Redesigning a minibinder against mannose-6-phosphate isomerase

The target is mannose-6-phosphate isomerase from Phycisphaerae.

Target sequence: MTIEPINLDEKLSQFDKTWTPHIIAQLNGQQVKLAKLEGELTWHDHANEDELFLVLTGRLRMQMQDESGTITEQLIEPGEIIVIPRGLQHNPIADPGTSVMLFEPEATKHTGEKMLERTVTDQQWI

Starting binder: HLSEAEREAERQRKRRKIREKLRNDLERYENWKAKEIEIARKAGASPEELKALEEELQRYYEEFKEQAEKVAERLLRRVQ

Predicted complex (target, then binder):
């Protein structure tokens, strides 16, 4: 069995749809995903997982809101990461041509809920 | 099994697609810049604010162009 490197440029060339993570690798219960981002997504949080964003191209503006309602903003440029802790409200905004790598747990469940299982299986490996 | 002529044609098709995507991405970015400036103008941005926005967007465009050109170069080198 041969372990091969994964070329990110080639993987990114395989899709164009924005705001759609694609799985490229899995390790230690975590998934490595690629996504293309453009414009503003929406305010949201993730109750059960932290999320890592690594910016590969473009520019990501991450807006975050704490429990007091205070909003802060960070710019993440190529070669930089940001980790969004679970429960933190955030709103990503991206220039055209922005691509990121995501690192986050598999959306498998300890409870066996079918909606979570379908969400994981609906994301495409590439 | 592809012949050598068919393999070369496929390589040239891949190269054309890479170059076309680069051109399209740069055009889309330029169009986005123009839209951002117009949105700010319609929202009442002062001449000084518009100038600062134009300079900021031009810096980001130049950085994006450099990144996109390097990506295209790496992809072209990998065409088999």
């Amino acid at each position: 069995m041969t372990i091969e490197p994964i070329n990110l440029d080639e993987k990114l060339s395989q899709f164009d749809k924005t705001w759609t993570p694609h799985i490229i690798a899995q390790l230690n219960g975590q998934q490595v995903k690629l996504a293309k981002l453009e414009g503003e997504l929406t305010w949201h949080d993730h109750a059960n997982e932290d999320e890592l964003f690594l910016v590969l191209t473009g520019r990501l503006r991450m807006q975050m809101q704490d429990e007091s309602g205070t909003i802060t903003e960070q710019l993440i440029e190529p070669g930089e990461i940001i980790v969004i802790p679970r429960g933190l409200q955030h709103n990503p905004i991206a220039d055209p041509g922005t691509s990121v790598m995501l690192f986050e747990p598999e959306a498998t469940k300890h409870t066996g809920e079918k909606m979570l299982e379908r969400t994981v299986t609906d994301q495409q490996w590439i | 099994h592809l012949s050598e002529a068919e393999r070369e044609a496929e390589r040239q098709r891949k190269r054309r697609k890479i170059r076309e995507k680069l051109r399209n991405d740069l055009e889309r970015y330029e169009n986005w810049k123009a839209k951002e400036i117009e949105i700010a103008r319609k929202a009442g941005a002062s001449p000084e604010e518009l100038k600062a926005l134009e300079e900021e967007l031009q810096r980001y465009y130049e950085e994006f162009k450099e990144q996109a050109e390097k990506v295209a170069e790496r992809l072209l080198r990998r065409v088999q």

Every structure and every change in binding described here comes from computer prediction, with nothing measured at the bench.

The first mutant makes two substitutions in the binder's second helix, E56->D and R78->G. E56 only grazes the target's R59, while R78 rests against the target's N7 and E10 and forms a salt bridge with E10. The predicted effect is strongly negative, and the binder can no longer be placed reliably. Glycine removes the charged side chain and tends to loosen helices, a likely cause, though the shorter D56 may contribute. The starting design remains the incumbent, the best so far, on which each mutant is built.

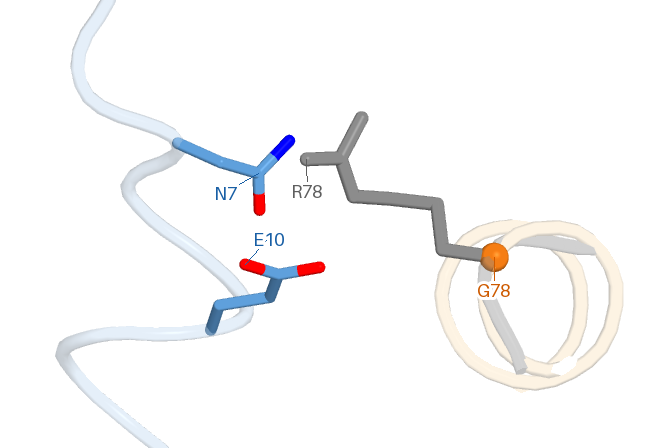
R78->G near target N7 and E10, overlaid on the earlier pose, with the old side chain gray, the new one orange and target residues blue. The close-ups each come from a single predicted structure, whose polar contacts are dashed; some don't hold up in repeat predictions, and the text doesn't count them.

Next come Q67->H and V71->I. Q67 hydrogen bonds to the backbone of target G58 and lies against P78, and V71 touches target D9. This pair also has a strongly negative predicted effect, with no dependable binding mode. A rigid histidine ring may be unable to reach the backbone as flexible glutamine does, but the substitutions cannot be separated here.

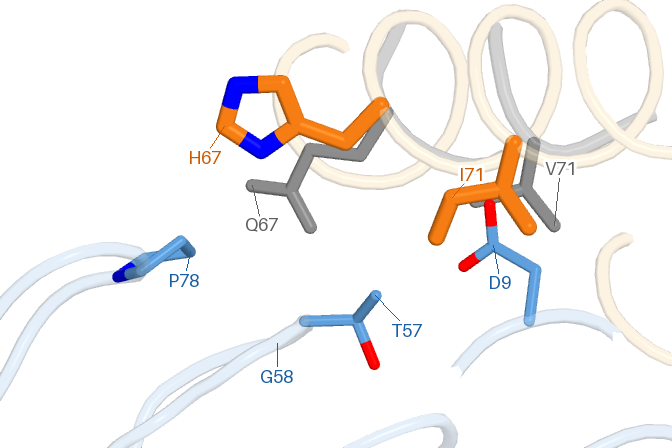
Q67->H and V71->I with target D9, T57, G58 and P78.

In the first helix, R28->K changes a residue that forms a salt bridge with target E38, and I37->V changes one with no steady target contact. The predicted effect is positive, and this becomes the incumbent. K28 keeps the bridge, so either positively charged side chain seems to suit E38. V37 stays off the target, and the contacts leave the gain unexplained.

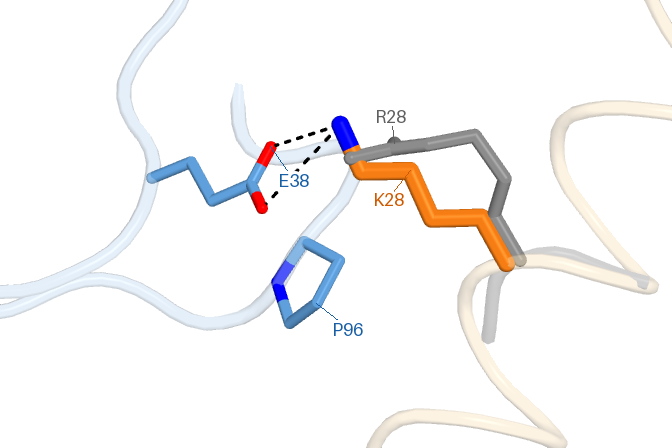
R28->K with target E38 and P96.

R74->Y and R78->M replace the arginines that pair with target D9 and E10. The predicted effect is sharply negative, leaving the binder's position uncertain. Both replacements are uncharged, and this acidic stretch of target helix probably needs positive partners.

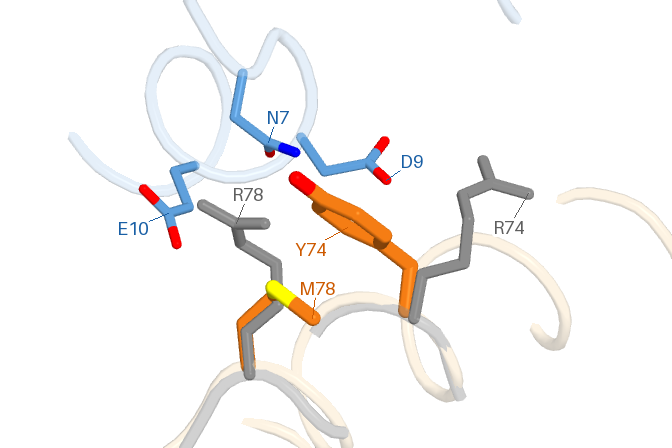
R74->Y and R78->M overlaid on the earlier pose, with target N7, D9 and E10.

I39->K and E63->K alter two binder positions without a steady hold on the target. Here the predicted effect is positive, and both lysines are carried forward. K39 makes no lasting contact, but K63 forms a salt bridge with target E77. The binder's Y60 moves its hydrogen bond from target R59 to E77, and its E56 now pairs with R59. Reversing a negative charge near E77 is the plausible source of the gain, although K39 may share the credit.

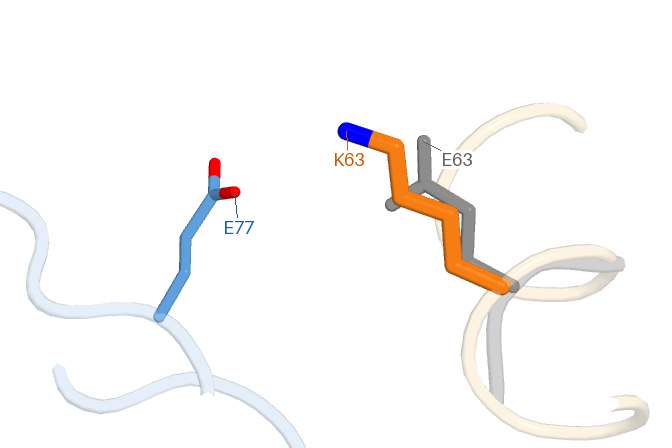
E63->K with target E77.

The next mutant combines Y29->H with R78->E. Y29 leans on target D95 and hydrogen bonds to it, and R78 holds the bridge to E10. The prediction is strongly negative and offers no trustworthy complex. Glutamate would be expected to repel E10, while histidine may be too short to replace tyrosine at D95.

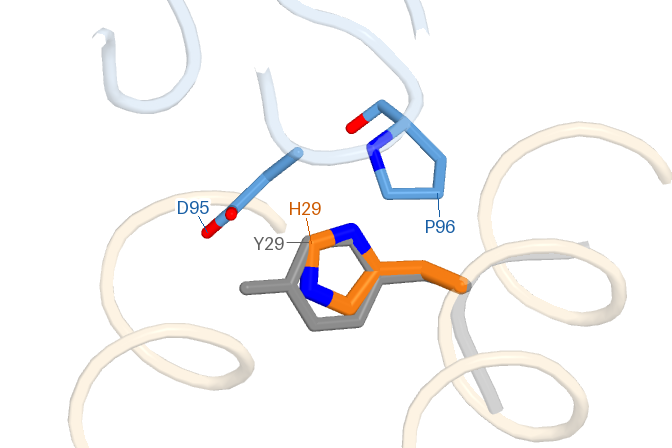
Y29->H with target D95 and P96.

F64->L changes the ring lying against target G97, and R78->N changes the partner of N7 and E10. For this pair the predicted effect is heavily negative. L64 still meets G97, while N78 makes only a hydrogen bond to E10. The binder's Y29 and Y60 lose their hydrogen bonds to target D95 and E77, and its K21 gains a salt bridge with D16. A neutral amide is probably a poor stand-in for arginine's charge and reach.

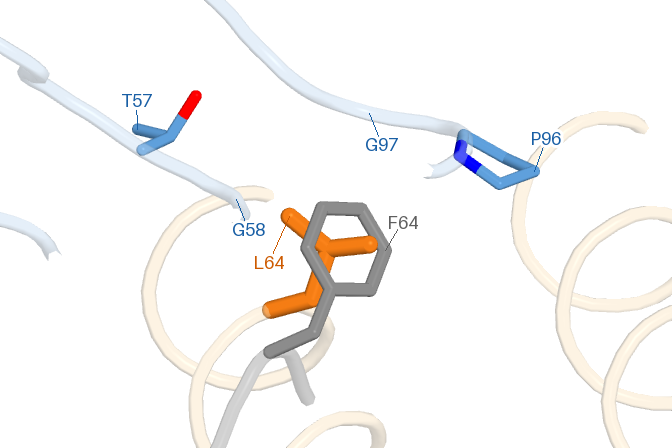
F64->L with target T57, G58, P96 and G97.

Y29->R and E56->Q replace the binder's partners for target D95 and R59, respectively. The predicted effect is negative. R29 looks well connected, forming a salt bridge with D95 and a hydrogen bond to the backbone of P96. However, Q56 loses hold of R59, and Y60 no longer rests against E77. The new bridge apparently cannot make up for the lost one, the lost tyrosine ring, or both.

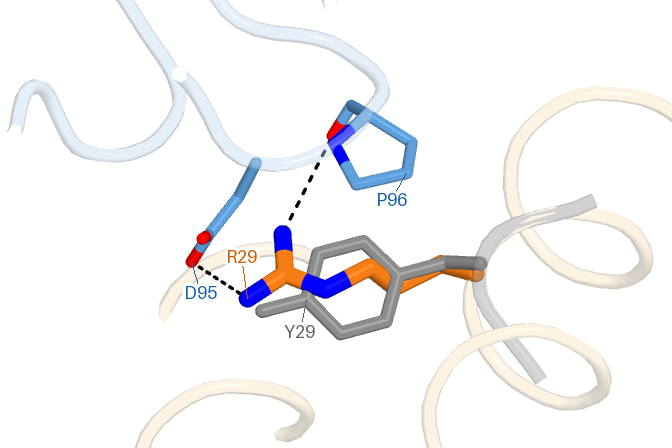
Y29->R with target D95 and P96.

Y29->H returns with F64->N, changing the rings that meet target D95 and G97. This mutant comes out negative in the prediction. H29 touches P96 without bonding to D95, and N64 only brushes P96 and G97. The binder's Y60 leaves E77 for G58 and D95, and its Q67 leaves P78. The smaller side chains seem to let the binder settle into a less favorable position.

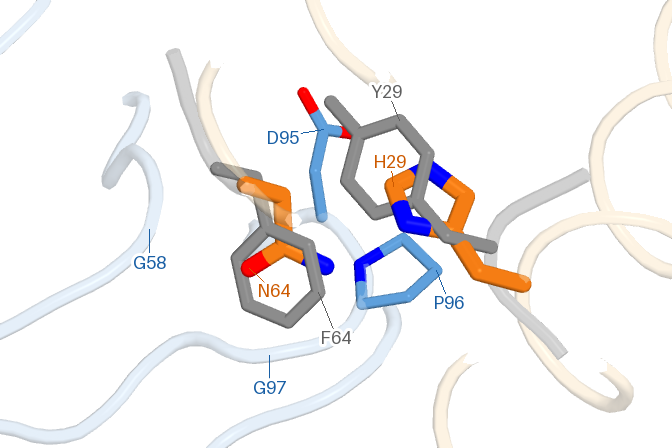
Y29->H and F64->N with target G58, D95, P96 and G97.

Q67->L and R78->Y swap out the glutamine bonded to the target's G58 backbone and the arginine paired with E10. A large negative effect is predicted, with no settled placement of the binder. Leucine's side chain cannot hydrogen bond and tyrosine has no positive charge, so either loss could be responsible.

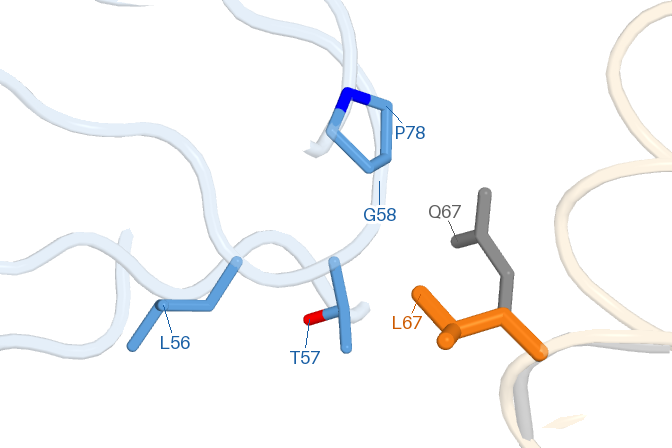
Q67->L overlaid on the earlier pose, with target L56, T57, G58 and P78.

K63->M and F64->T change neighbors that contact target E77 and G97. The predicted effect is neutral, and the incumbent stays. M63 lies against G58, and T64 makes only glancing contact with P96 and G97. The hydrogen bonds from Y29 and Y60 disappear, while binder K21 pairs with target D16, and Y29 and Y60 settle against G97 and G58. These new contacts may offset the losses, suggesting that neither K63 nor F64 is indispensable.

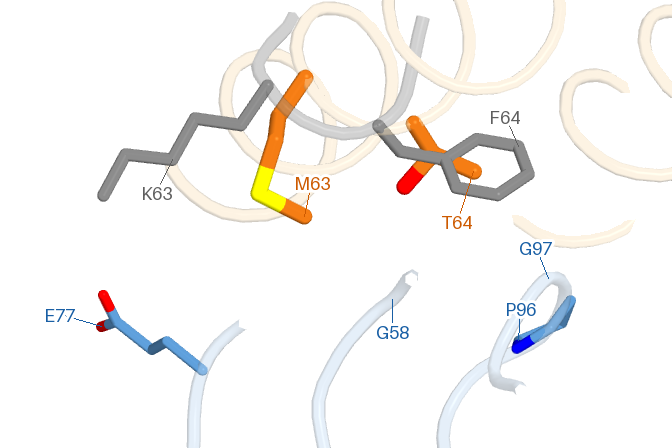
K63->M and F64->T with target G58, E77, P96 and G97.

A5->G and Q12->P fall early in the binder's first helix, where neither residue steadily touches the target. The predicted effect is negligible, and the incumbent is kept. The new residues stay clear of the target too. Both tend to disrupt helices, but they are probably too far from the interface to matter in the prediction.

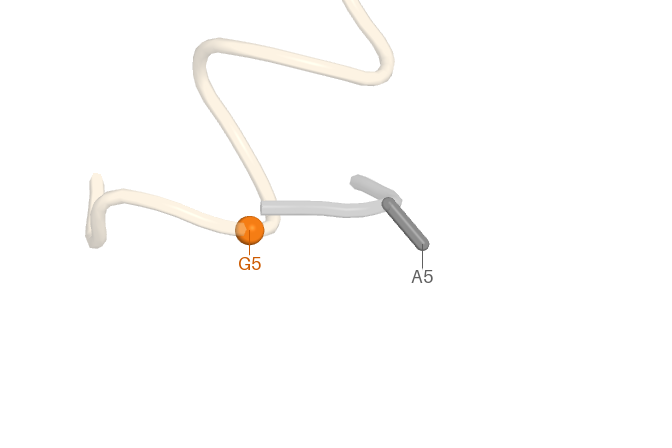
A5->G with the old binder overlaid on the new pose and no target residue close enough to draw.

Y29->F removes the hydroxyl from the tyrosine bonded to target D95, and L57->E changes a residue that skims target R59. Together they have a strongly negative predicted effect. F29 still touches D95 but cannot hydrogen bond, E57 forms a salt bridge with R59, and binder W32 gains contact with target G39. The missing hydroxyl may be costly, as may trading a hydrophobic leucine for a charge.

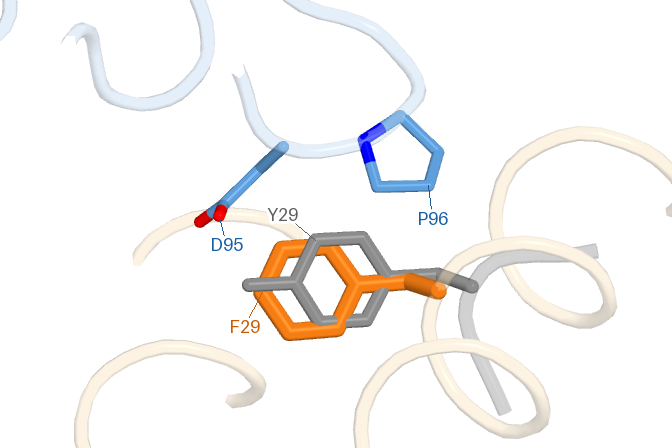
Y29->F with target D95 and P96.

Y29->F is then paired with V71->I, at the position touching target D9. Again the predicted effect is strongly negative. F29 drifts off D95 and scarcely reaches P96, while I71 keeps its contact with D9. The binder's Q67 gains contacts with target T57 and the backbone of L56, and Y60 turns from E77 back to R59. Both mutants with F29 fare badly, which casts suspicion on the missing hydroxyl.

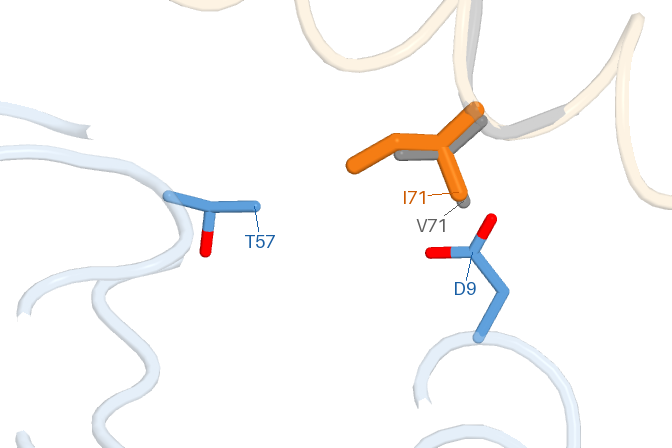
V71->I with target D9 and T57.

Q67->H and L75->K alter the backbone-binding glutamine and a leucine that lies across target D9 and E10. The predicted effect is severely negative, and no reliable arrangement emerges. Lysine might seem a natural match for two acids, but leucine's compact hydrophobic shape may matter more. Histidine at 67, seen in an earlier failed mutant, is an equally good suspect.

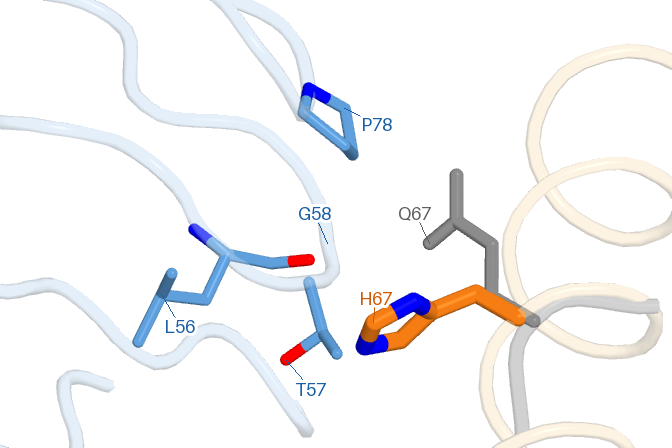
Q67->H overlaid on the earlier pose, with target L56, T57, G58 and P78.

A34->P changes a first-helix residue with no steady target contact, and V71->I again enlarges the side chain against target D9. The predicted effect is positive, making this the incumbent. P34 stays off the target, I71 still meets D9, and Q67 gains a hydrogen bond to the target's L56 backbone and contact with T57. The extra bulk may improve the local fit, or proline may reshape the first helix. Either way, I71 is tolerated, which points to H67 and F29 as the likelier problems in its earlier pairings.

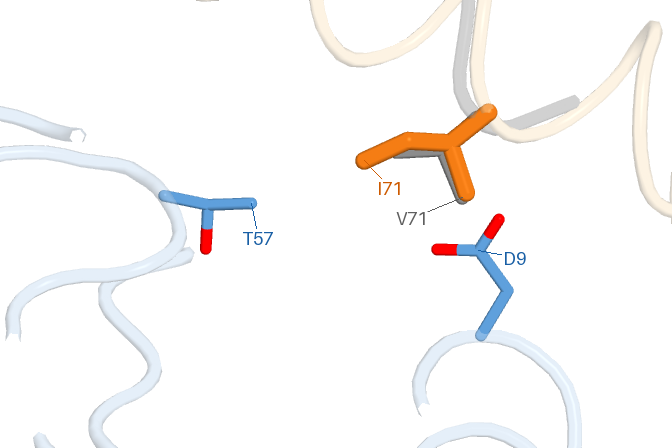
V71->I with target D9 and T57.

E8->A and R13->I replace two charged binder residues that make no lasting contact with the target. The prediction shows essentially no effect, so neither is kept. A8 and I13 also remain outside the interface, as expected for this end of the helix.

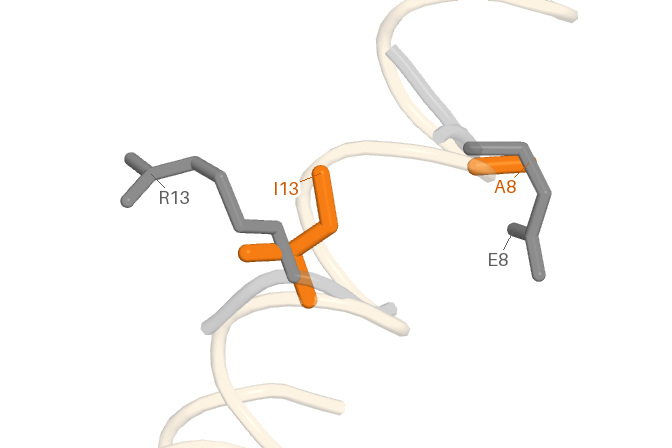
E8->A and R13->I, with no target residue close enough to draw.

F64->L and L75->R change the side chains against target G97 and the D9 and E10 pair. The predicted effect is strongly negative, and the complex becomes uncertain. Since position 64 has accepted threonine alongside M63, a charged residue at 75 is the likelier cause, although L64 has also appeared only in poor mutants.

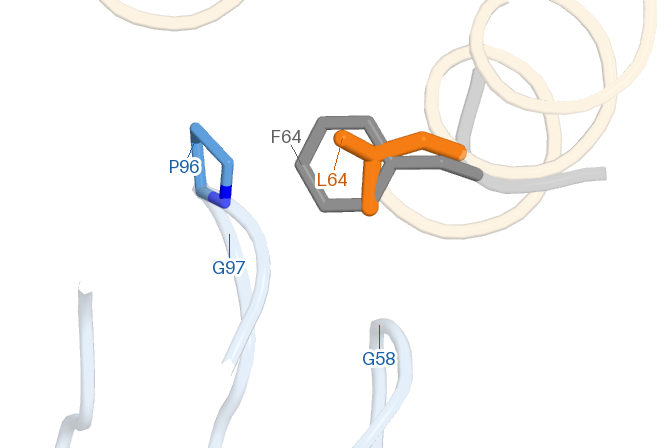
F64->L with target G58, P96 and G97.

The best design carries R28->K, A34->P, I37->V, I39->K, E63->K and V71->I. Its modelled interface is confident, and it is predicted to be far better than the start.

Final binder: HLSEAEREAERQRKRRKIREKLRNDLEKYENWKPKEVEKARKAGASPEELKALEEELQRYYEKFKEQAEKIAERLLRRVQ

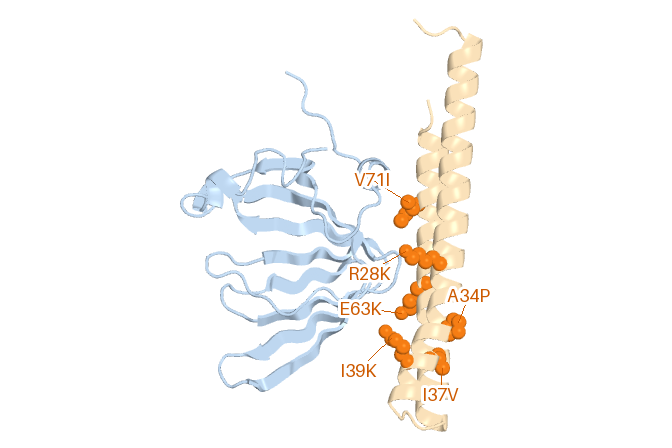
The final complex, with the target pale blue, the binder pale orange and side chains that differ from the start as orange spheres.

The predictions favor a binder that meets the target's D9 and E10 with arginines at 74 and 78, supported by hydrophobic side chains at 71 and 75. They favor glutamine at 67, which can hydrogen bond to the target backbone around L56 to G58, and tyrosine at 29, which offers D95 both a ring and a hydroxyl. W32 lies against the same target loop at D95 and P96, though it is never varied.

Elsewhere, the preferred design matches charges, with binder K28 facing target E38 and binder E56 facing target R59. Its K63 and Y60 share target E77, and F64 covers G97, although positions 63 and 64 allow at least one alternative pairing.

The predictions argue against removing the positive charge at 78, replacing Y29 or Q67, or adding a charge at 75. Because substitutions always come in pairs, these warnings rest on recurring patterns. A new salt bridge alone is no assurance of better predicted binding, particularly when it comes at the cost of an existing contact.